# Mutating a minibinder against Hydra dUTPase

The target was deoxyuridine 5'-triphosphate nucleotidohydrolase (dUTPase) from Hydra vulgaris.

Target sequence: MKTVKITDTKGWSLYATKGSAAFDLRSTERVVILPYQRILISTGVFISQMDRDLQGWITSKSGLAIHNGITVLNSPGIIDSDYRNEIHVILYNSSIETYTVTVGQSIAQMTFVPVFFAERISWTVDKNKNSQMEIQSMLSDNERKGGFGSTGL

Starting minibinder: MIYKVKKANDDTLIALARDTVRKNLPNAGRYRVKDISVKELSKDAWRILMRAIDREDGKPRKLWLAARLLRGLLHIAIVAEGGDEPRFSAARR

This is the structural model for those sequences.
């Protein structure tokens, strides 16, 4: 079972239903977004632990998008498995109407998805050796390590 | 509210804030306006604070407005009532 542990300093982060694929991210601030402006908003949510082969996605709320023109500007916002700072949401107002975000209002949603890492294979030509065997040896070393990279933690 | 304006100085913004509140707040006569202050957020964007006394209970009230001038049109609206100043998104163009 893949796991993600979060720290939710406001106690707001709940899946709406048992079948929900994402949970709400809520604003800790009262924020006014003028037409065609963007703003970075605090959520009070932190990733305490996430399996290396997972990522977080931050996406827009459909109601805010269709009714108010409010979107997550960089949707999907990617949260790396080792990111430990407070999760923020970049909201963008695409409408001519000013929009007010209230404290505790749901402004985005977050889900977790698998990561499949690209593998780089270098082809080195050696007149005295079989380059295929050299590349295969490098792949075998990585596979034996189980995919957990040593990042210096 | 949207207004056609040639330029937006503080006096214009104050006058249009009064007009916006009168037209959009039911029972606007309930409030006696004490002060209207304007703060520029960025070029052509302002936050306007209206402080008033509620005639029914004598208590102070705040109305927060936002204004933005876009292509000769001033967009102004009541964006919050009471509380501390909201954080506004205005950024320079």
């Amino acid at each position: 079972m893949k796991t993600v542990k979060i720290t939710d300093t406001k106690g707001w982060s709940l899946y709406a239903t048992k079948g929900s694929a994402a949970f709400d991210l809520r604003s800790t601030e009262r924020v006014v977004i003028l037409p065609y402006q963007r703003i970075l908003i605090s959520t009070g949510v932190f990733i305490s632990q996430m399996d290396r082969d997972l990522q977080g996605w931050i996406t827009s709320k459909s109601g805010l998008a269709i009714h108010n023109g409010i979107t997550v500007l960089n949707s999907p916002g990617i949260i790396d498995s080792d990111y430990r700072n407070e999760i923020h949401v970049i909201l963008y107002n695409s409408s001519i109407e000013t929009y007010t975000v209230t404290v505790g209002q749901s402004i985005a949603q977050m889900t977790f998805v698998p990561v499949f890492f690209a593998e780089r294979i270098s082809w080195t030509v050696d007149k005295n050796k079989n380059s295929q065997m050299e590349i295969q040896s490098m792949l075998s070393d990585n596979e034996r390590k189980g995919g957990f990279g040593s990042t210096g933690l | 509210m949207i207004y056609k304006v040639k330029k937006a100085n503080d006096d214009t913004l104050i006058a249009l804030a009064r007009d916006t509140v009168r037209k959009n707040l039911p029972n606007a006569g309930r409030y006696r306006v004490k002060d209207i202050s304007v703060k520029e957020l960025s070029k052509d964007a302002w936050r306007i604070l209206m402080r008033a006394i509620d005639r029914e209970d004598g208590k102070p009230r705040k109305l927060w407005l936002a204004a933005r001038l876009l292509r000769g049109l001033l967009h102004i609206a009541i964006v919050a009532e009471g509380g501390d100043e909201p954080r506004f998104s205005a950024a320079r163009r």

All structures and binding changes were computed rather than measured, reflecting how a structure prediction model judged each variant's interface.

## Round 1: L69I

The mutation L69I, in strand 4 of the binder, made the modelled interaction stronger than in the starting design. Neither leucine nor isoleucine kept a steady contact with the target, but other binder residues shifted: L70 now packed against target P35, A90 met target L34, and R68 lost its contact with L34.

Isoleucine branches close to the backbone and generally suits a β-strand, so the benefit may have come indirectly, from how the strand presented its neighbors. L69I was carried forward.

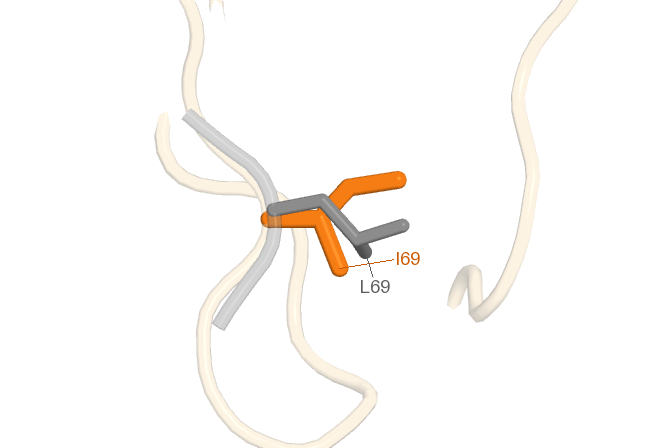
L69I, with the old side chain in gray and the new one in orange; target residues, blue in the close-ups, were too distant to be drawn here. The close-ups each come from a single predicted structure, whose polar contacts are dashed; the description keeps to bonds found in a majority of the models.

## Round 2: R68W

With R68W, next door in strand 4, the modelled interface improved. The arginine had packed against target P35 and hydrogen-bonded to its backbone. Tryptophan gave up that bond, kept the packing and also reached target T98. Elsewhere, binder L70 lost touch with P35, and binder R92 came near the similarly positive target R38.

A broad aromatic ring can cover both a proline ring and the nonpolar part of a threonine, which plausibly outweighed the lost hydrogen bond. R68W joined L69I in the best design so far.

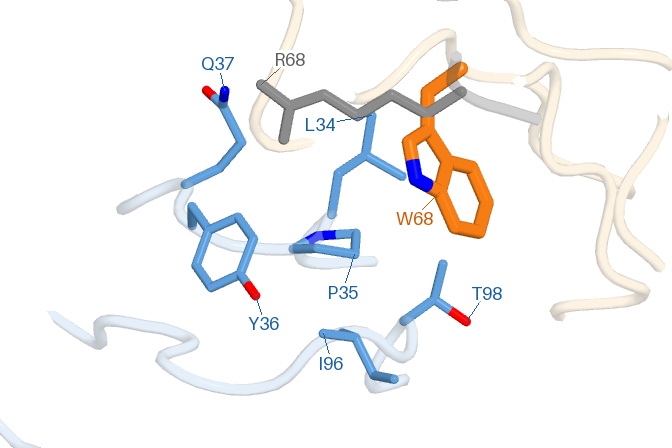
R68W beside target residues L34, P35, Y36, Q37, I96 and T98.

## Round 3: L70M

L70M, also in strand 4, left predicted binding about the same. Methionine lay against target Y36 as leucine had, while binder R92 moved away from target R38. A flexible, unbranched hydrophobic chain seemed to serve the tyrosine as well as a branched one. The mutation was not kept.

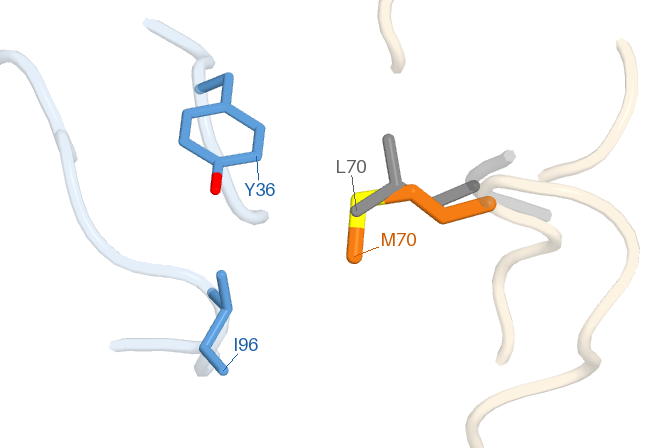
L70M with target residues Y36 and I96.

## Round 4: F88N

The calculation strongly disfavored F88N, in the loop near the binder's C-terminus. Phenylalanine had rested on V32, in a strand of the target. With asparagine, the binder could no longer be placed reliably, so no new contacts could be read.

A small polar amide is a poor partner for valine, and losing the hydrophobic cover probably unsettled this stretch of the interface. F88 stayed.

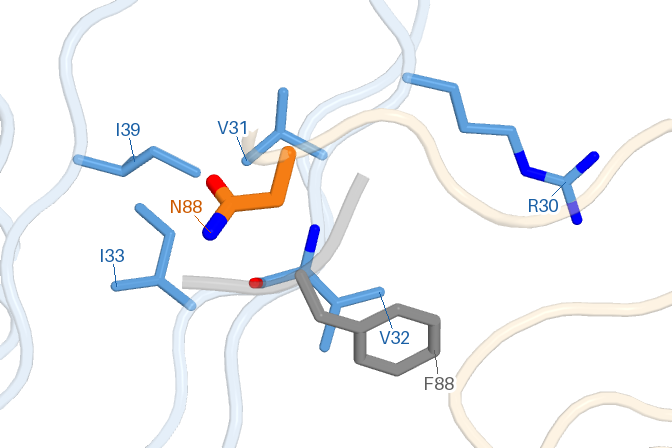
F88N laid onto the earlier design's pose, with target residues R30, V31, V32, I33 and I39.

## Round 5: I36T

The modelled interaction was essentially unchanged by I36T, in strand 2 of the binder. Neither residue made a lasting contact with the target. Threonine is more polar than isoleucine but shares its β-branched shape, which may explain why the strand tolerated it. The best design so far remained as it was.

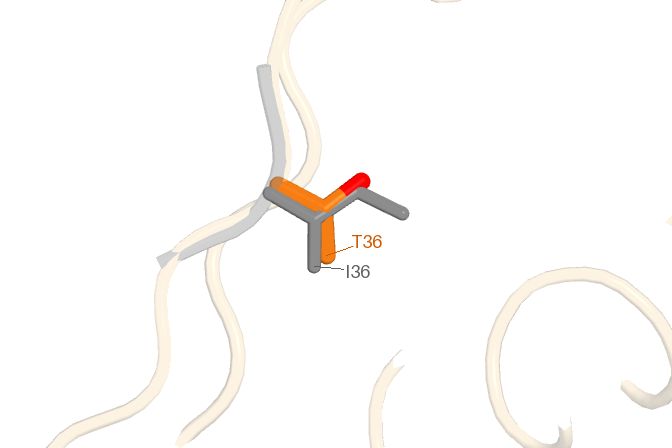
Binder mutation I36T, with no target residue near enough to be shown.

## Round 6: V79F

V79F, in strand 5, was predicted to diminish binding sharply. Valine had packed against target V32 and T98 while its backbone hydrogen-bonded to target T100. Phenylalanine retained only the V32 contact. The backbone of binder E81 also lost a hydrogen bond to target R30, although binder P86 gained packing against target V31.

The ring was probably too bulky for a site that fitted valine, displacing the strand from its hydrogen-bond partners. The mutation was discarded.

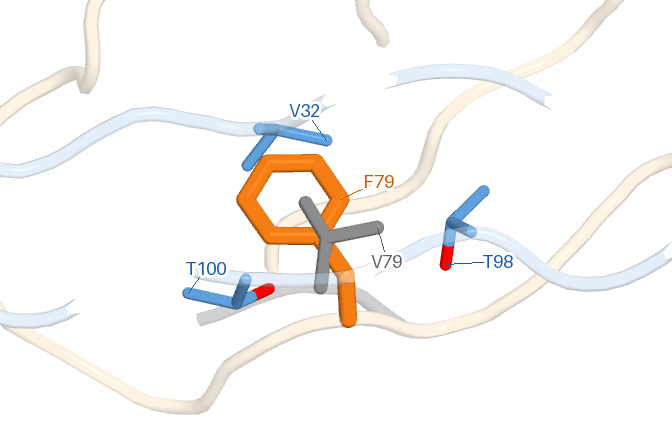
V79F among target residues V32, T98 and T100.

## Round 7: L70F

L70F was neither favored nor disfavored by the calculation. Phenylalanine took over leucine's contact between strand 4 and target Y36 without gaining another partner. Aromatic rings can stack, but the similar results for leucine, methionine and phenylalanine suggested that Y36 was indifferent to the exact shape of its hydrophobic neighbor. Leucine was retained.

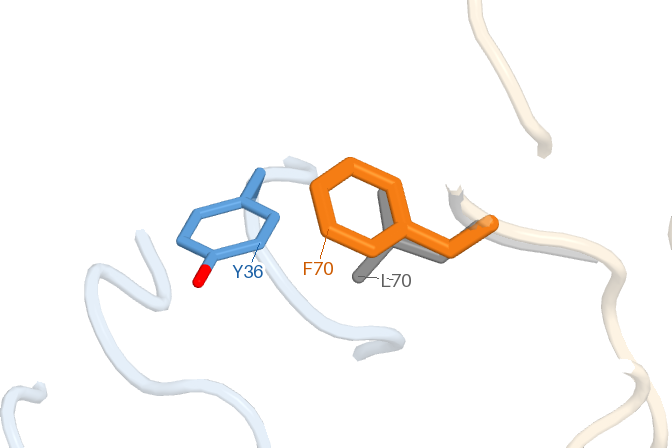
L70F next to target Y36.

## Round 8: F88I

The modelled interface held steady with the loop mutation F88I. Isoleucine preserved the packing against target V32 and also touched target L34, while binder R92 no longer sat near target R38.

Set beside the large loss with asparagine, this suggested that position 88 needed a hydrophobic side chain, though not necessarily an aromatic one. The added contact brought no clear gain, and F88I was not adopted.

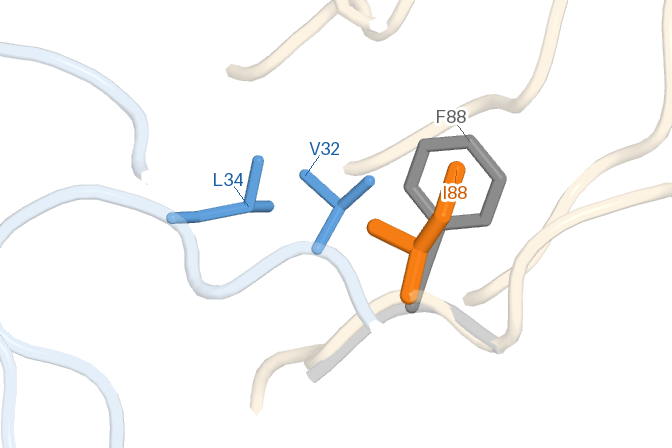
F88I with target residues V32 and L34.

## Round 9: A66V

A66V, in strand 4, made little difference to predicted binding. Alanine had only grazed target L34, whereas valine packed against it. Binder S89 and the backbone of binder A90 gained hydrogen bonds to target Q37, and binder R92 drew away from target R38.

These changes looked helpful, so the contacts did not explain the flat result. Alanine remained in place.

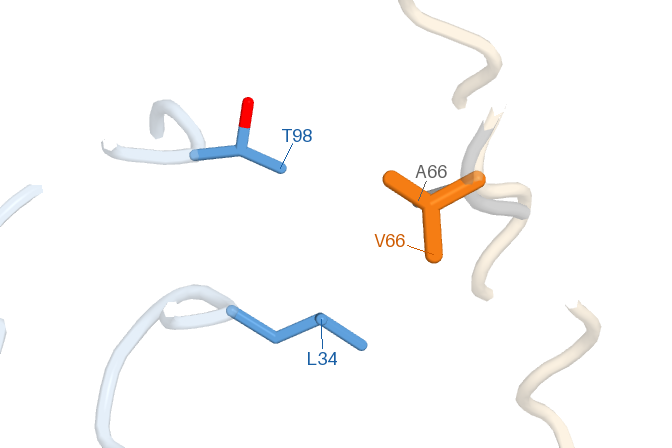
A66V near target residues L34 and T98.

## Round 10: A80K

The modelled interaction became much weaker with A80K, in strand 5. Alanine had packed against target R30. Lysine did too, but it brought a positive charge close to the arginine's own. The backbones of binder E81 and G82 lost their hydrogen bonds to R30, and that of binder V79 lost its bond to target T100. New packing between binder R87 and target E29 did not make up the difference.

Charge repulsion, perhaps together with the added bulk, likely pried this segment away. A80K was dropped.

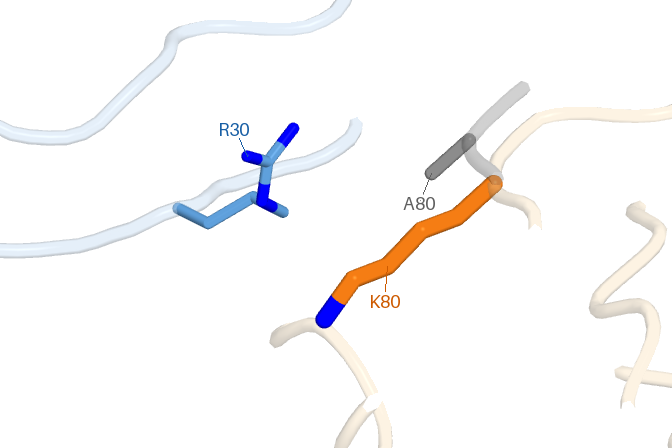
A80K alongside target R30.

## Round 11: S89I

After S89I, in the C-terminal loop, the modelled interface deteriorated severely. Serine had paired backbone to backbone with target V32, hydrogen-bonded through its side chain to the backbone of target L34, and nestled against target I33, Q37 and I39. Isoleucine lost those hydrogen bonds and touched only target Q37 and R38. Binder E81 also lost its bond to target R30, while binder R87 picked up a contact with target V31.

Isoleucine has no hydroxyl and takes up more room, so it probably kept the chains from pairing closely. Serine was kept.

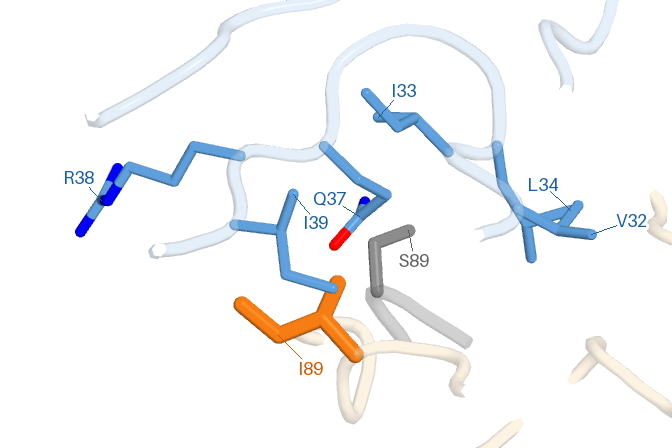
S89I with target residues V32, I33, L34, Q37, R38 and I39.

## Round 12: R87E

R87E, a charge reversal in the same loop, was predicted to diminish binding. Arginine had formed a salt bridge with target E29, packed against target I39 and hydrogen-bonded to the backbone of target L40. Glutamate lost all of these, put a negative charge near E29 and packed against target V31 instead.

Turning attraction into repulsion was a likely cause. The backbone pairing with target R30 and V32 survived, and binder S89 and A90 gained hydrogen bonds to target Q37, which may have limited the damage. R87 stayed.

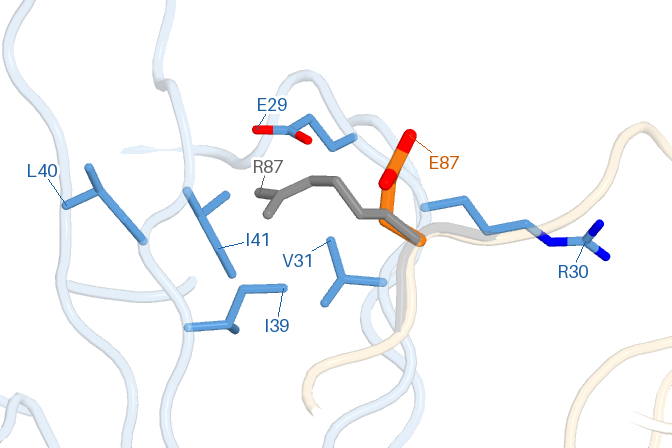
R87E among target residues E29, R30, V31, I39, L40 and I41.

## Round 13: V79T

Predicted binding hardly moved with V79T, in strand 5. Threonine reproduced valine's packing against target V32 and T98 and its backbone hydrogen bond to target T100, while binder R92 moved off target R38.

Threonine is close to valine in size and branching despite its hydroxyl. Together with the phenylalanine result, this implied that fit mattered more here than hydrophobicity alone. The best design so far kept valine.

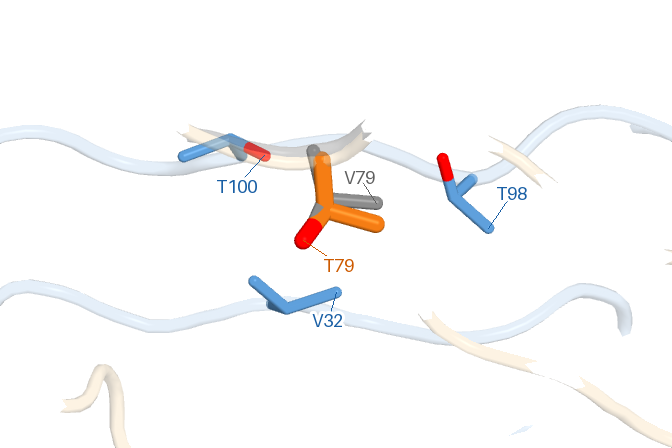
V79T with target residues V32, T98 and T100.

## Round 14: E81R

The calculation was indifferent to E81R, in strand 5. Like glutamate, arginine hydrogen-bonded to target R30 through its backbone.

A positive charge had been costly at neighboring position 80, where the side chain lay against R30. At position 81 the contact ran through the main chain, which probably explained why even a charge reversal was tolerated. E81R was not carried forward.

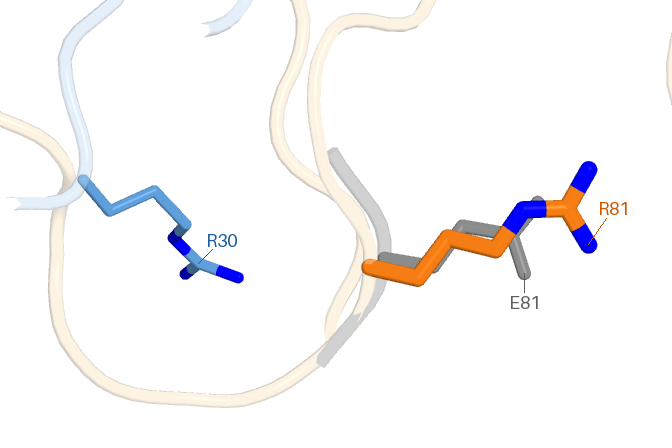
E81R beside target R30.

## Round 15: E81Q

E81Q left the modelled interaction about as strong as before. Glutamine, the neutral amide counterpart of glutamate, only brushed target R30, without the steady backbone hydrogen bond. Binder R92 also left the vicinity of target R38.

The result suggested that neither the negative charge nor this particular bond was essential by itself. Glutamate was retained.

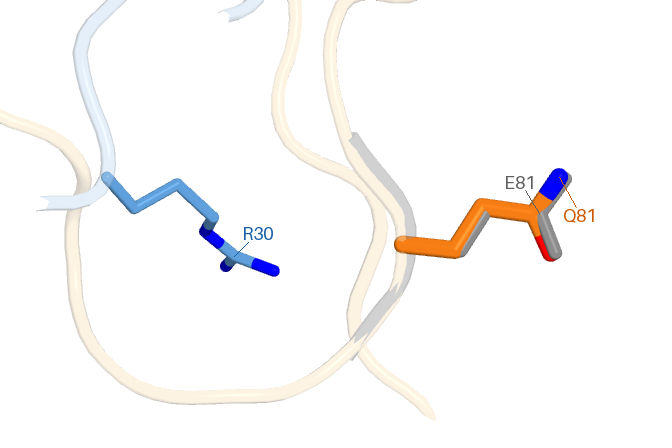
E81Q with target R30.

## Round 16: G82K

G82K, in the loop following strand 5, was disfavored by the calculation. Lysine kept the backbone hydrogen bond that glycine had made to target R30, but binder E81 lost its own, and binder R92 parted from target R38.

Both changes had also accompanied E81Q without penalty, so the contacts alone did not account for the decline. Glycine may have allowed a turn that lysine adopted less easily, or another positive charge may have been unwelcome in the region of R30. The mutation was set aside.

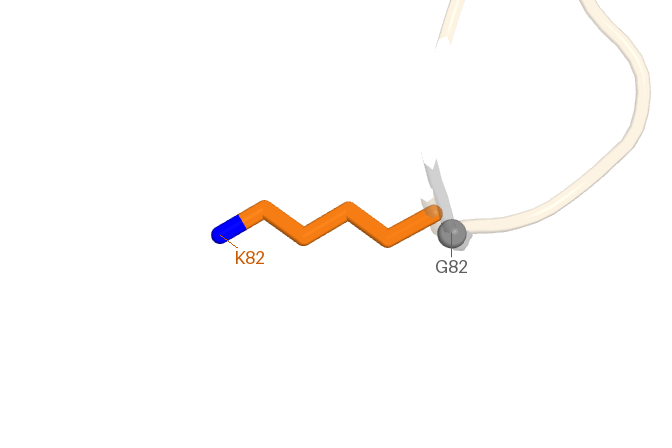
G82K, with no target residue close enough to appear.

## Round 17: E81G

With E81G, the modelled interface neither improved nor deteriorated. Glycine maintained the backbone hydrogen bond from strand 5 to target R30 despite having no side chain. This agreed with the arginine and glutamine results, suggesting that the side chain at position 81 contributed little. E81G was not adopted.

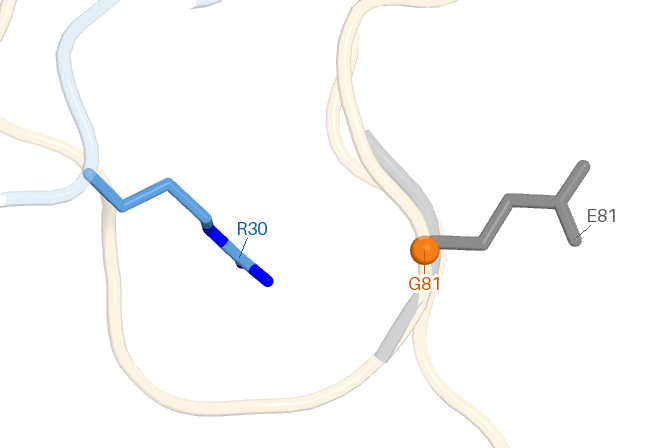
E81G near target R30.

## The final design

The best design overall carried L69I and R68W. Its modelled interaction was much stronger than that of the starting design, and its interface was predicted with confidence.

Final sequence: MIYKVKKANDDTLIALARDTVRKNLPNAGRYRVKDISVKELSKDAWRILMRAIDREDGKPRKLWLAAWILRGLLHIAIVAEGGDEPRFSAARR

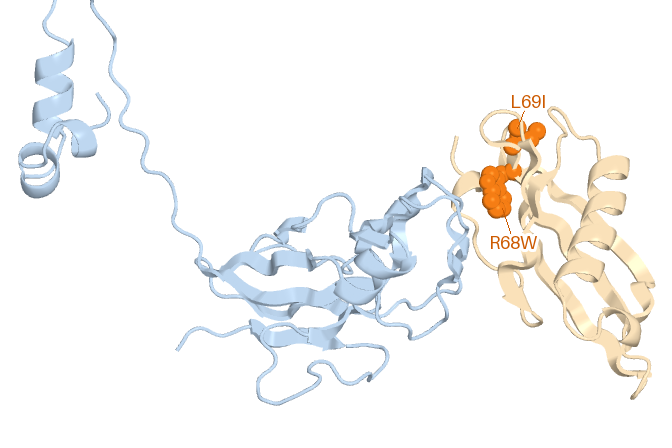
The whole final complex, with the target in pale blue, the binder in pale orange and the mutated side chains I69 and W68 as orange spheres.

## What this target wants from a binder

The predictions favored a binder whose C-terminal loop lay closely along target residues E29 to L34, with binder positions 87 and 89 pairing backbone to backbone with the target. They favored arginine at 87, opposite target E29, a hydrophobic residue such as phenylalanine or isoleucine at 88, against target V32, and a small serine at 89, whose hydroxyl could reach the backbone of target L34.

In and just after binder strand 5, compact residues fared best: valine or threonine at 79, alanine at 80 and glycine at 82. These appeared to let the main chain reach target T100 and R30. The predicted gains came from binder strand 4, with tryptophan at 68 covering target P35 and T98, and isoleucine at 69 apparently helping indirectly. Position 70 accepted each hydrophobic residue tried against target Y36, and binder positions 36, 66 and 81 tolerated their mutations without benefit.

The predictions argued against bulky side chains at binder positions 79 and 89, a small polar residue at 88, and lysine in place of glycine at 82. They also disfavored a positive charge at 80, beside target R30, and a negative charge at 87, beside target E29.